Interviewer: The target is a TIL domain-containing protein from Zophobas morio: MDYKFILFLILFSIIWKTSTAIECGENEEPTDCLDPCLPTCLQPYHVTCNFFVCNEGCQCKPGFLRSGPGESCIAPTECGAYCLENQEYTSCGSECPDTCTLRNQKCTDNCVMGCYCKKNYILDWLMGECILEESCFLAS

The starting binder is a nanobody: EVQLQASGGGLVQAGGSLRLSCAASRSISIILYNGWYRQAPGKQRELVASIIINGKIKYPDSVKGRFAISRDNAENTVYLQMNSLKPEDTAVYYCNTYIDERTAFWGQGTQVTVSS

Computed backbone of the complex, before any changes:
């Protein structure tokens, strides 16, 4: 057997193995194309997300979502433990909650589990924070 | 379709400064939100600066006082001024924009490397 051919196969195997999936944490799985717009407990809303550079990384397994950006993957029914002070958990929230600028939107009646603004609080924008409703447009 | 490109990265010594730019491939007249994020190898992407249309700006504690986001309306370009850089700031830096509350664009990143 040719020594150079064996070296080629070894080098090819090394290159191939270095492109395999990384080890991921609990409830995570490797992906070659991490989506930067996946919902979390704190921001459960879907957005139209355009990106054209795939980065490898770890994403939540189907049926799980991150408790917050960069946090652990948990079951959606467990989001309530991670809601921020101005939020509360709901098992049937809107895909298009009211914000300071967008009110009474019509969207599907699908339920979305996650953290939503408490009474008297509203999102300053869809991916923003829950603020007191009277604080909308305060920068004026 | 809009494509974002972050630029201005490079190699810099600790204590140095860099200014990153985020430019769109074509003119966009309405920008609701602009964000700067970074991702180091093996870590999740994290926010380092954001500004929304009402002028509210946010920084995490790790960069507060050292990084400044700004916007040039005439050039429709968003900047990240990074001062007092540390080796821990080494990452690929990305920008995004929301042109409305439901539509986000993410661009290609620029490498920032801070040597000790």
């Amino acid at each position: 057997m040719d020594y150079k051919f064996i070296l080629f196969l070894i080098l090819f195997s090394i290159i191939w193995k270095t492109s395999t999936a990384i080890e991921c944490g609990e409830n995570e799985e490797p992906t070659d194309c991490l989506d930067p717009c996946l919902p979390t407990c704190l921001q459960p809303y879907h957005v139209t997300c355009n990106f054209f550079v795939c980065n490898e990384g770890c994403q939540c397994k189907p049926g799980f979502l991150r408790s917050g950006p960069g946090e652990s993957c948990i079951a959606p029914t467990e989001c309530g433990a991670y809601c921020l002070e101005n939020q509360e958990y709901t098992s049937c929230g809107s895909e298009c909650p009211d914000t300071c600028t967008l009110r009474n939107q019509k969207c599907t009646d699908n339920c979305v589990m996650g953290c939503y603004c408490k009474k008297n609080y509203i999102l300053d924008w869809l991916m923003g924070e829950c603020i007191l409703e009277e604080s909308c447009f305060l920068a004026s | 379709e809009v494509q974002l490109q972050a630029s201005g990265g490079g190699l810099v010594q600790a204590g140095g400064s860099l200014r990153l730019s985020c430019a769109a491939s074509r003119s966009i007249s309405i920008i609701l939100y602009n964000g700067w994020y970074r991702q180091a190898p093996g870590k999740q992407r994290e926010l380092v600066a954001s500004i929304i249309i009402n002028g509210k700006i946010k920084y995490p504690d790790s960069v507060k006082g050292r990084f400044a986001i700004s916007r040039d309306n005439a050039e429709n370009t968003v900047y990240l001024q990074m001062n007092s850089l540390k080796p821990e700031d080494t990452a690929v830096y990305y920008c995004n924009t929301y042109i409305d509350e439901r539509t986000a664009f993410w661009g290609q990143g620029t490498q920032v490397t801070v040597s000790s």

Where do they meet?

Designer: Numbering each chain sequentially, the binder's CDR3 and neighbouring W106 pair backbone to backbone with a target strand at T48 and N50. Side chains from all three CDRs gather around target W125, in a loop. Every structure and outcome here is a computed prediction, unchecked by experiment.

Interviewer: Binder L32 touches target W125, and A104 makes backbone hydrogen bonds with target T48 and N50. Would I regret ordering L32I/A104Q?

Designer: Probably; predicted binding gets worse. I32 still touches W125, while Q104 keeps the pairing and adds contacts, including target C37, V47 and C49. These contacts don't explain the loss, and neither edit can be blamed alone.

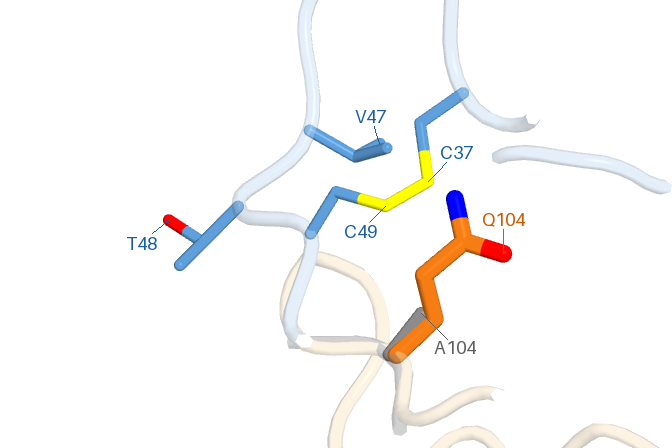
Binder edit A104Q, with the old side chain gray, the new one orange, and target C37, V47, T48 and C49 blue. Only one of the repeated predictions is pictured each time, with dashes for its possible hydrogen bonds; a bond that most other predictions lack is treated as absent in the text.

Interviewer: Is A104K, at that same strand-pairing alanine, an improvement over the starting reference?

Designer: No, it's a large predicted step backward. No reliable binding arrangement emerges. A long, charged lysine may fit poorly against the largely nonpolar surface beside the strand.

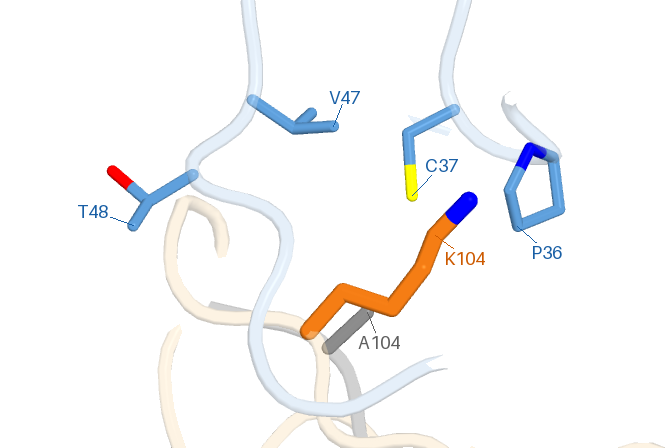
A104K beside target P36, C37, V47 and T48.

Interviewer: Binder Y33 rests against target W125. Does Y33Q make the binder less sticky?

Designer: Yes, it's predicted to be less sticky. Q33 still reaches W125, but an amide probably covers the tryptophan less well than an aromatic ring does.

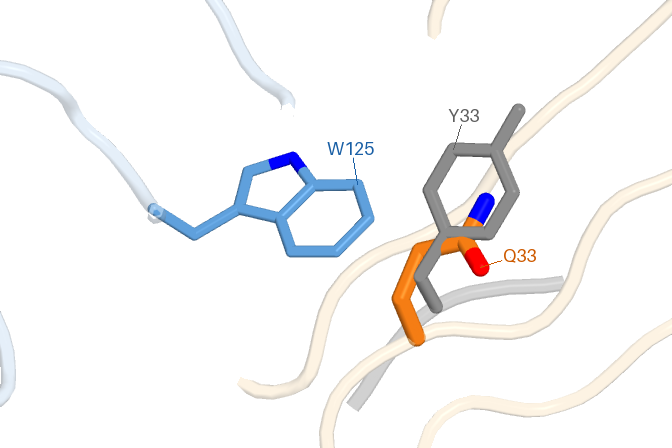
Y33Q beside target W125.

Interviewer: Binder L32 touches target W125, Y98 touches target W125 and M127, and F105 touches target N50. True or false: L32W/Y98L/F105L binds about as well as the reference?

Designer: False; modelled binding is far worse. The variant can't be placed with confidence, so there are no contacts to help separate the three edits.

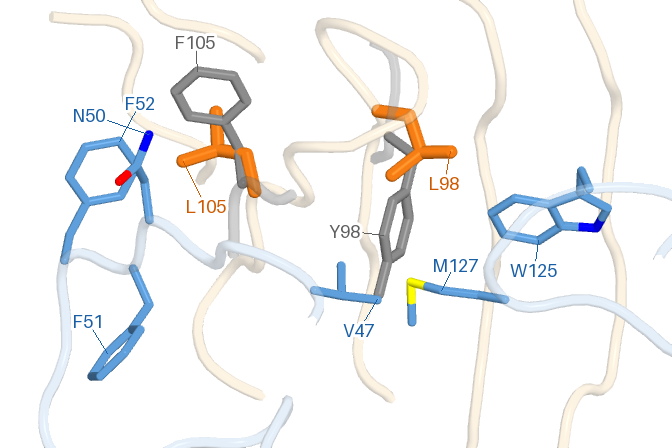
Y98L/F105L with target V47, N50, F51, F52, W125 and M127.

Interviewer: How is binding affected by Y98Q alone, replacing the ring against target W125 and M127?

Designer: Very negatively, in the prediction, and the docking becomes uncertain. Tyrosine likely gives those nonpolar side chains a broad surface that flexible, polar glutamine can't supply.

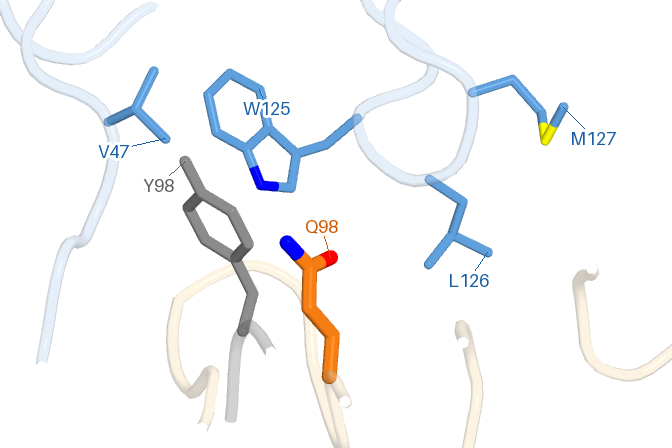
Y98Q near target V47, W125, L126 and M127.

Interviewer: Binder A104 pairs with the target strand, and F105 lies against target N50. Is A104T/F105H a help, a hindrance or neither?

Designer: A predicted help, and it becomes the reference. T104 keeps the pairing, touches target C49 and adds a backbone hydrogen bond to N50, which H105 still contacts. Elsewhere, binder Q44 bonds to the backbone of target C58, and binder R102 and T103 meet target V47 and T48, respectively. Threonine's liking for strands may contribute, as may histidine's polarity beside an asparagine, but neither edit is isolated.

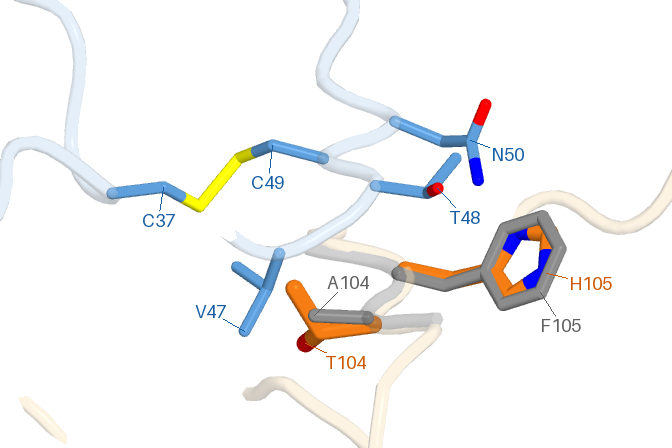
A104T/F105H with target C37, V47, T48, C49 and N50.

Interviewer: Binder E101 hydrogen-bonds to the target's T99, T101 and L126 backbone, and lies against target T99, L102 and W125. Would I regret ordering E101M?

Designer: Probably; computed binding gets much worse, with no dependable placement. Methionine has similar reach, but presumably can't replace the carboxylate's hydrogen bonds.

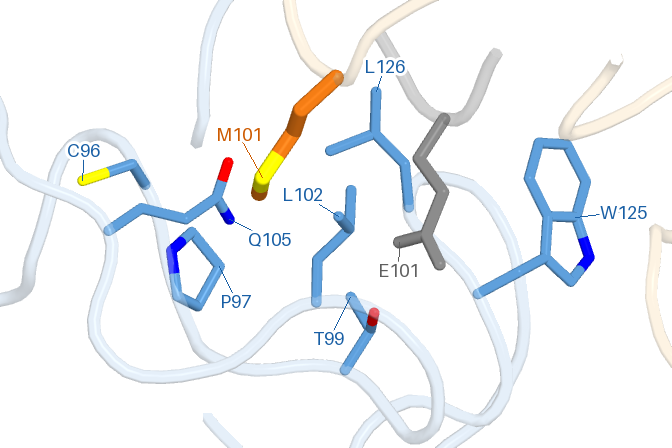
E101M among target C96, T99, L102, W125 and L126.

Interviewer: Binder Y98 touches target W125 and M127. R102 bonds to the target backbone at H46, T48 and E95, and touches target V47 and L126. Is Y98S/R102F an improvement?

Designer: No, it's a big predicted step backward, leaving the complex uncertain. Serine removes a packing surface and phenylalanine removes hydrogen-bond donors. Either or both could matter.

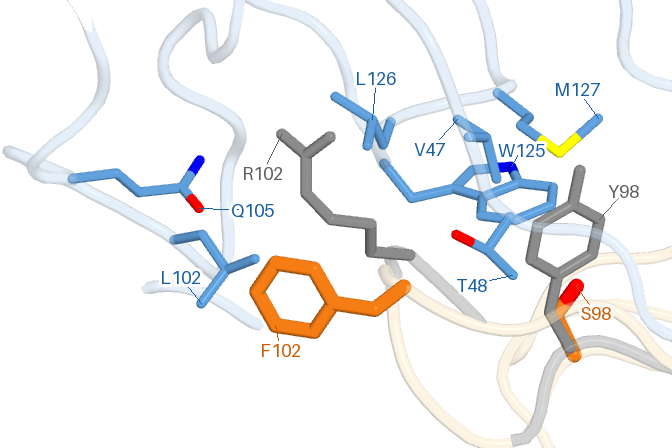
Y98S/R102F with target V47, T48, W125, L126 and M127.

Interviewer: Y98H puts a different ring where tyrosine meets target W125 and M127. Does the binder become less sticky?

Designer: Yes, much less, as modelled. H98 keeps W125 but loses M127. Binder H105 and W106 pick up target F51 and F52, respectively, but R102 loses target H46 and V47, and T104 loses its added bond to target N50. The smaller, more polar ring may support the whole CDR3 less well.

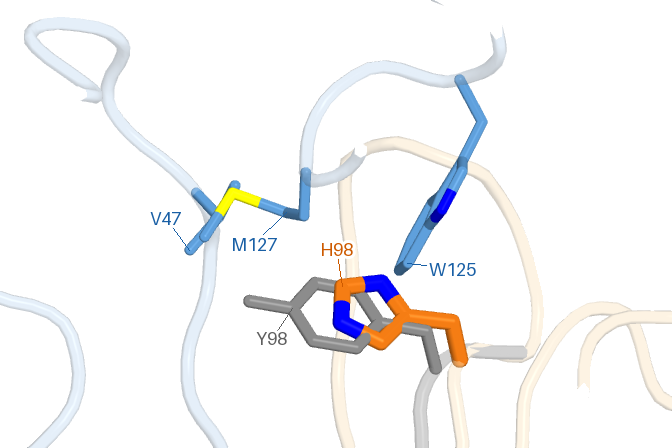
Y98H beside target V47, W125 and M127.

Interviewer: Binder R102 reaches the target backbone at H46 and E95, besides pairing with target T48. True or false: R102V and the reference bind about equally?

Designer: False; the variant is predicted to bind far worse. V102 retains only the T48 pairing, and T104 again loses its added bond to target N50. That suggests arginine's length and side-chain hydrogen bonds matter beyond the backbone pairing.

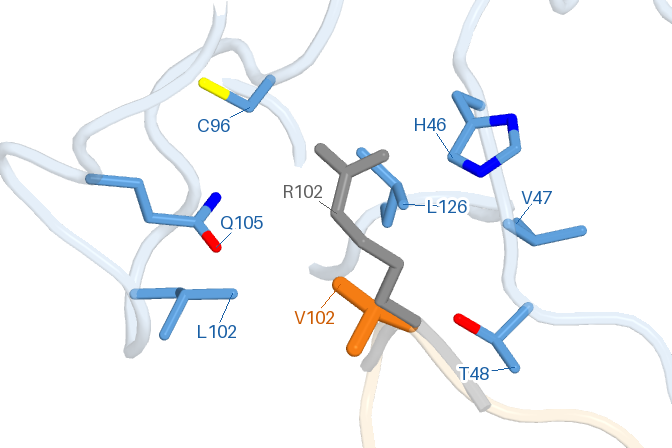
R102V with target H46, V47, T48 and L126.

Interviewer: Binder T104 pairs with the strand and touches target C49. How is binding affected by T104W?

Designer: Very negatively, by prediction, with no trustworthy arrangement. Tryptophan is probably too bulky here, which would also fit the lysine and glutamine variants.

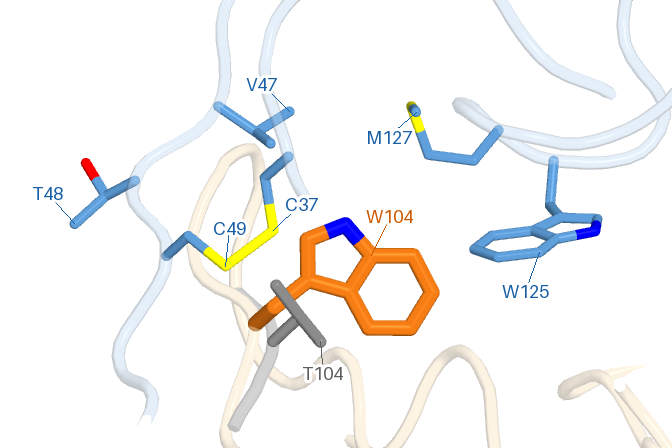
T104W among target C37, V47, T48, C49, W125 and M127.

Interviewer: Binder L32, T104 and H105 lie against target W125, C49 and N50, respectively. What's your verdict on L32P/T104S/H105F?

Designer: A major predicted hindrance, and the binder's position is unresolved. Proline might distort CDR1, serine lacks threonine's methyl group, and phenylalanine reverses an earlier edit, but their effects can't be separated.

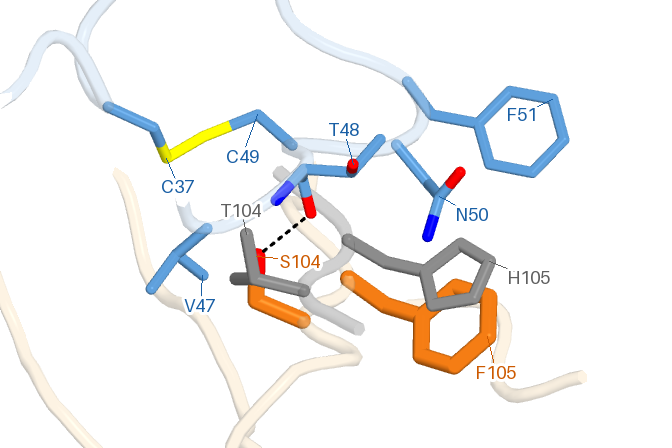
T104S/H105F with target C37, V47, T48, C49, N50 and F51.

Interviewer: Would I regret ordering L32Q, changing only that leucine against target W125?

Designer: No, it improves predicted binding and joins the reference. Q32 still touches W125, and binder Y98 gains target V47. Glutamine may suit a partly exposed position, lying against the ring while offering its amide to water.

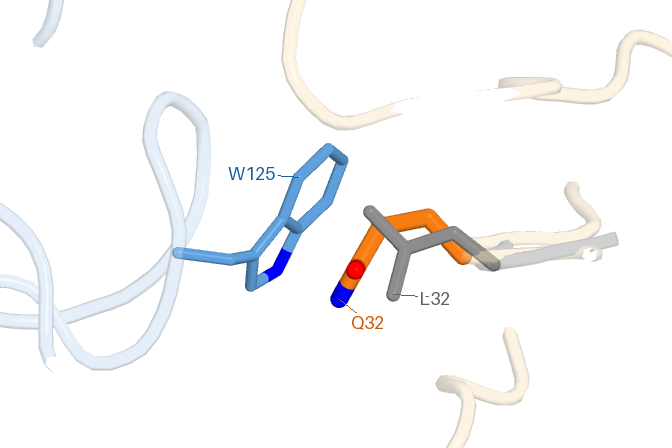
L32Q beside target W125.

Interviewer: Binder I30 and I99 have no lasting target contact, and I52 only grazes target D124 and W125. Is I30N/I52T/I99V an improvement?

Designer: Yes, a predicted improvement, and all three edits carry forward. N30 and V99 still lack steady contact, T52 grazes W125, and binder E1 now meets target F51. The local contacts don't explain the gain; an indirect effect on loop shape is possible.

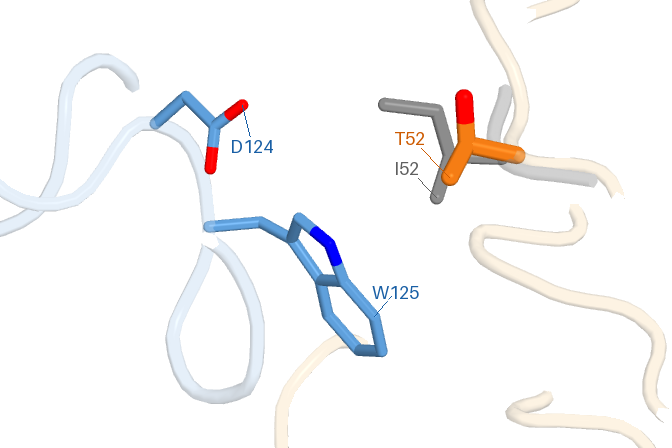
I52T near target D124 and W125.

Interviewer: Binder K58 forms a salt bridge with target E129. E101 bonds to target T99, T101 and L126, and R102 to target H46, T48 and E95. Is K58D/E101V/R102L less sticky?

Designer: Yes, far less in the prediction. The binder docks differently, and none of the new residues holds a target contact. Aspartate could repel E129, while valine and leucine can't make side-chain hydrogen bonds. Other edits at 101 and 102 fare badly alone, so K58D's share is unclear.

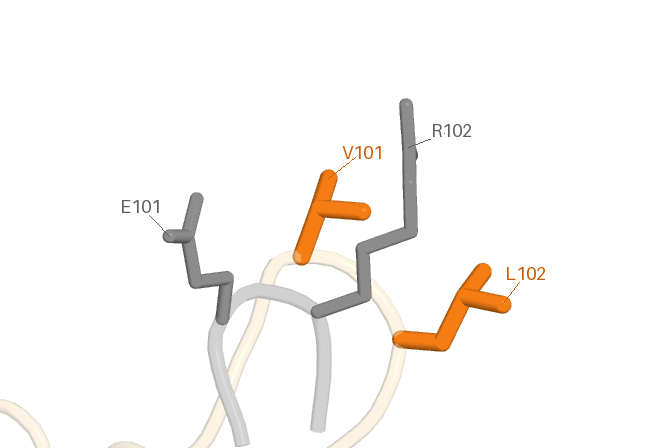
E101V/R102L, with the old binder laid onto the new pose and no target residue close enough to draw.

Interviewer: Binder T52 grazes target W125, and Y98 touches target V47, W125 and M127. True or false: T52V/Y98E binds about as well as the reference?

Designer: False; expected binding is far worse, with no convincing placement. Given the other Y98 variants, I suspect the exchange of a ring for a charge against that nonpolar patch, though T52V may contribute.

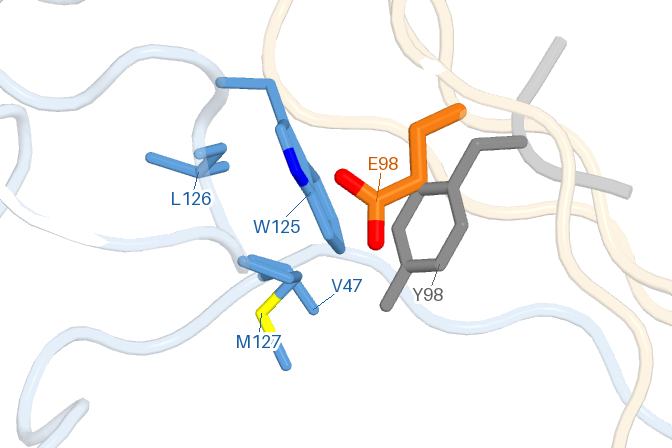
Y98E near target V47, W125, L126 and M127.

Interviewer: Which design comes out best overall?

Designer: The one carrying I30N/L32Q/I52T/I99V/A104T/F105H. It is predicted to bind far better than the start, with a confidently modelled interface: EVQLQASGGGLVQAGGSLRLSCAASRSISNIQYNGWYRQAPGKQRELVASITINGKIKYPDSVKGRFAISRDNAENTVYLQMNSLKPEDTAVYYCNTYVDERTTHWGQGTQVTVSS

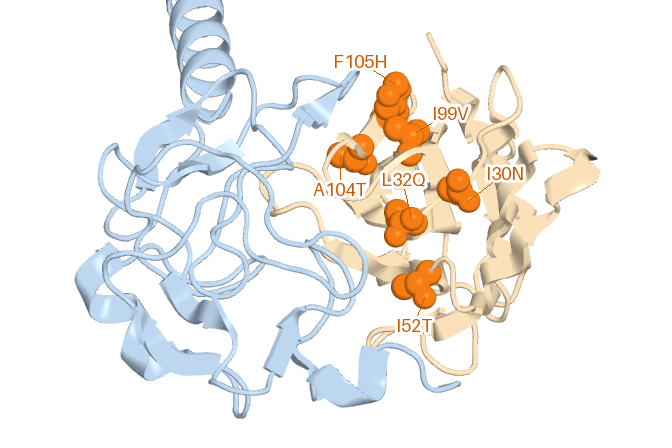
The whole final complex, with the target pale blue, the binder pale orange, and side chains that differ from the start as orange spheres.

Interviewer: What does this target want from a binder?

Designer: The predictions favor backbone pairing with target T48 and N50 through binder positions 102, 104 and 106, supported by specific side chains. They favor tyrosine at 98 against target V47, W125 and M127, glutamate at 101 for target T99 and T101, and arginine at 102 to reach the target backbone at H46 and E95.

Around target W125, they prefer aromatic Y33 and polar Q32 on the binder. Along the strand, they prefer compact T104 together with H105. Binder N30, T52 and V99 are supported only as a set. Binder K56 and K58 end up in salt bridges with target D124 and E129, respectively, though neither is tested alone.

The predictions argue against long or bulky side chains at 104, nonpolar replacements at 101 or 102, and giving up the tyrosine at 98, even for histidine.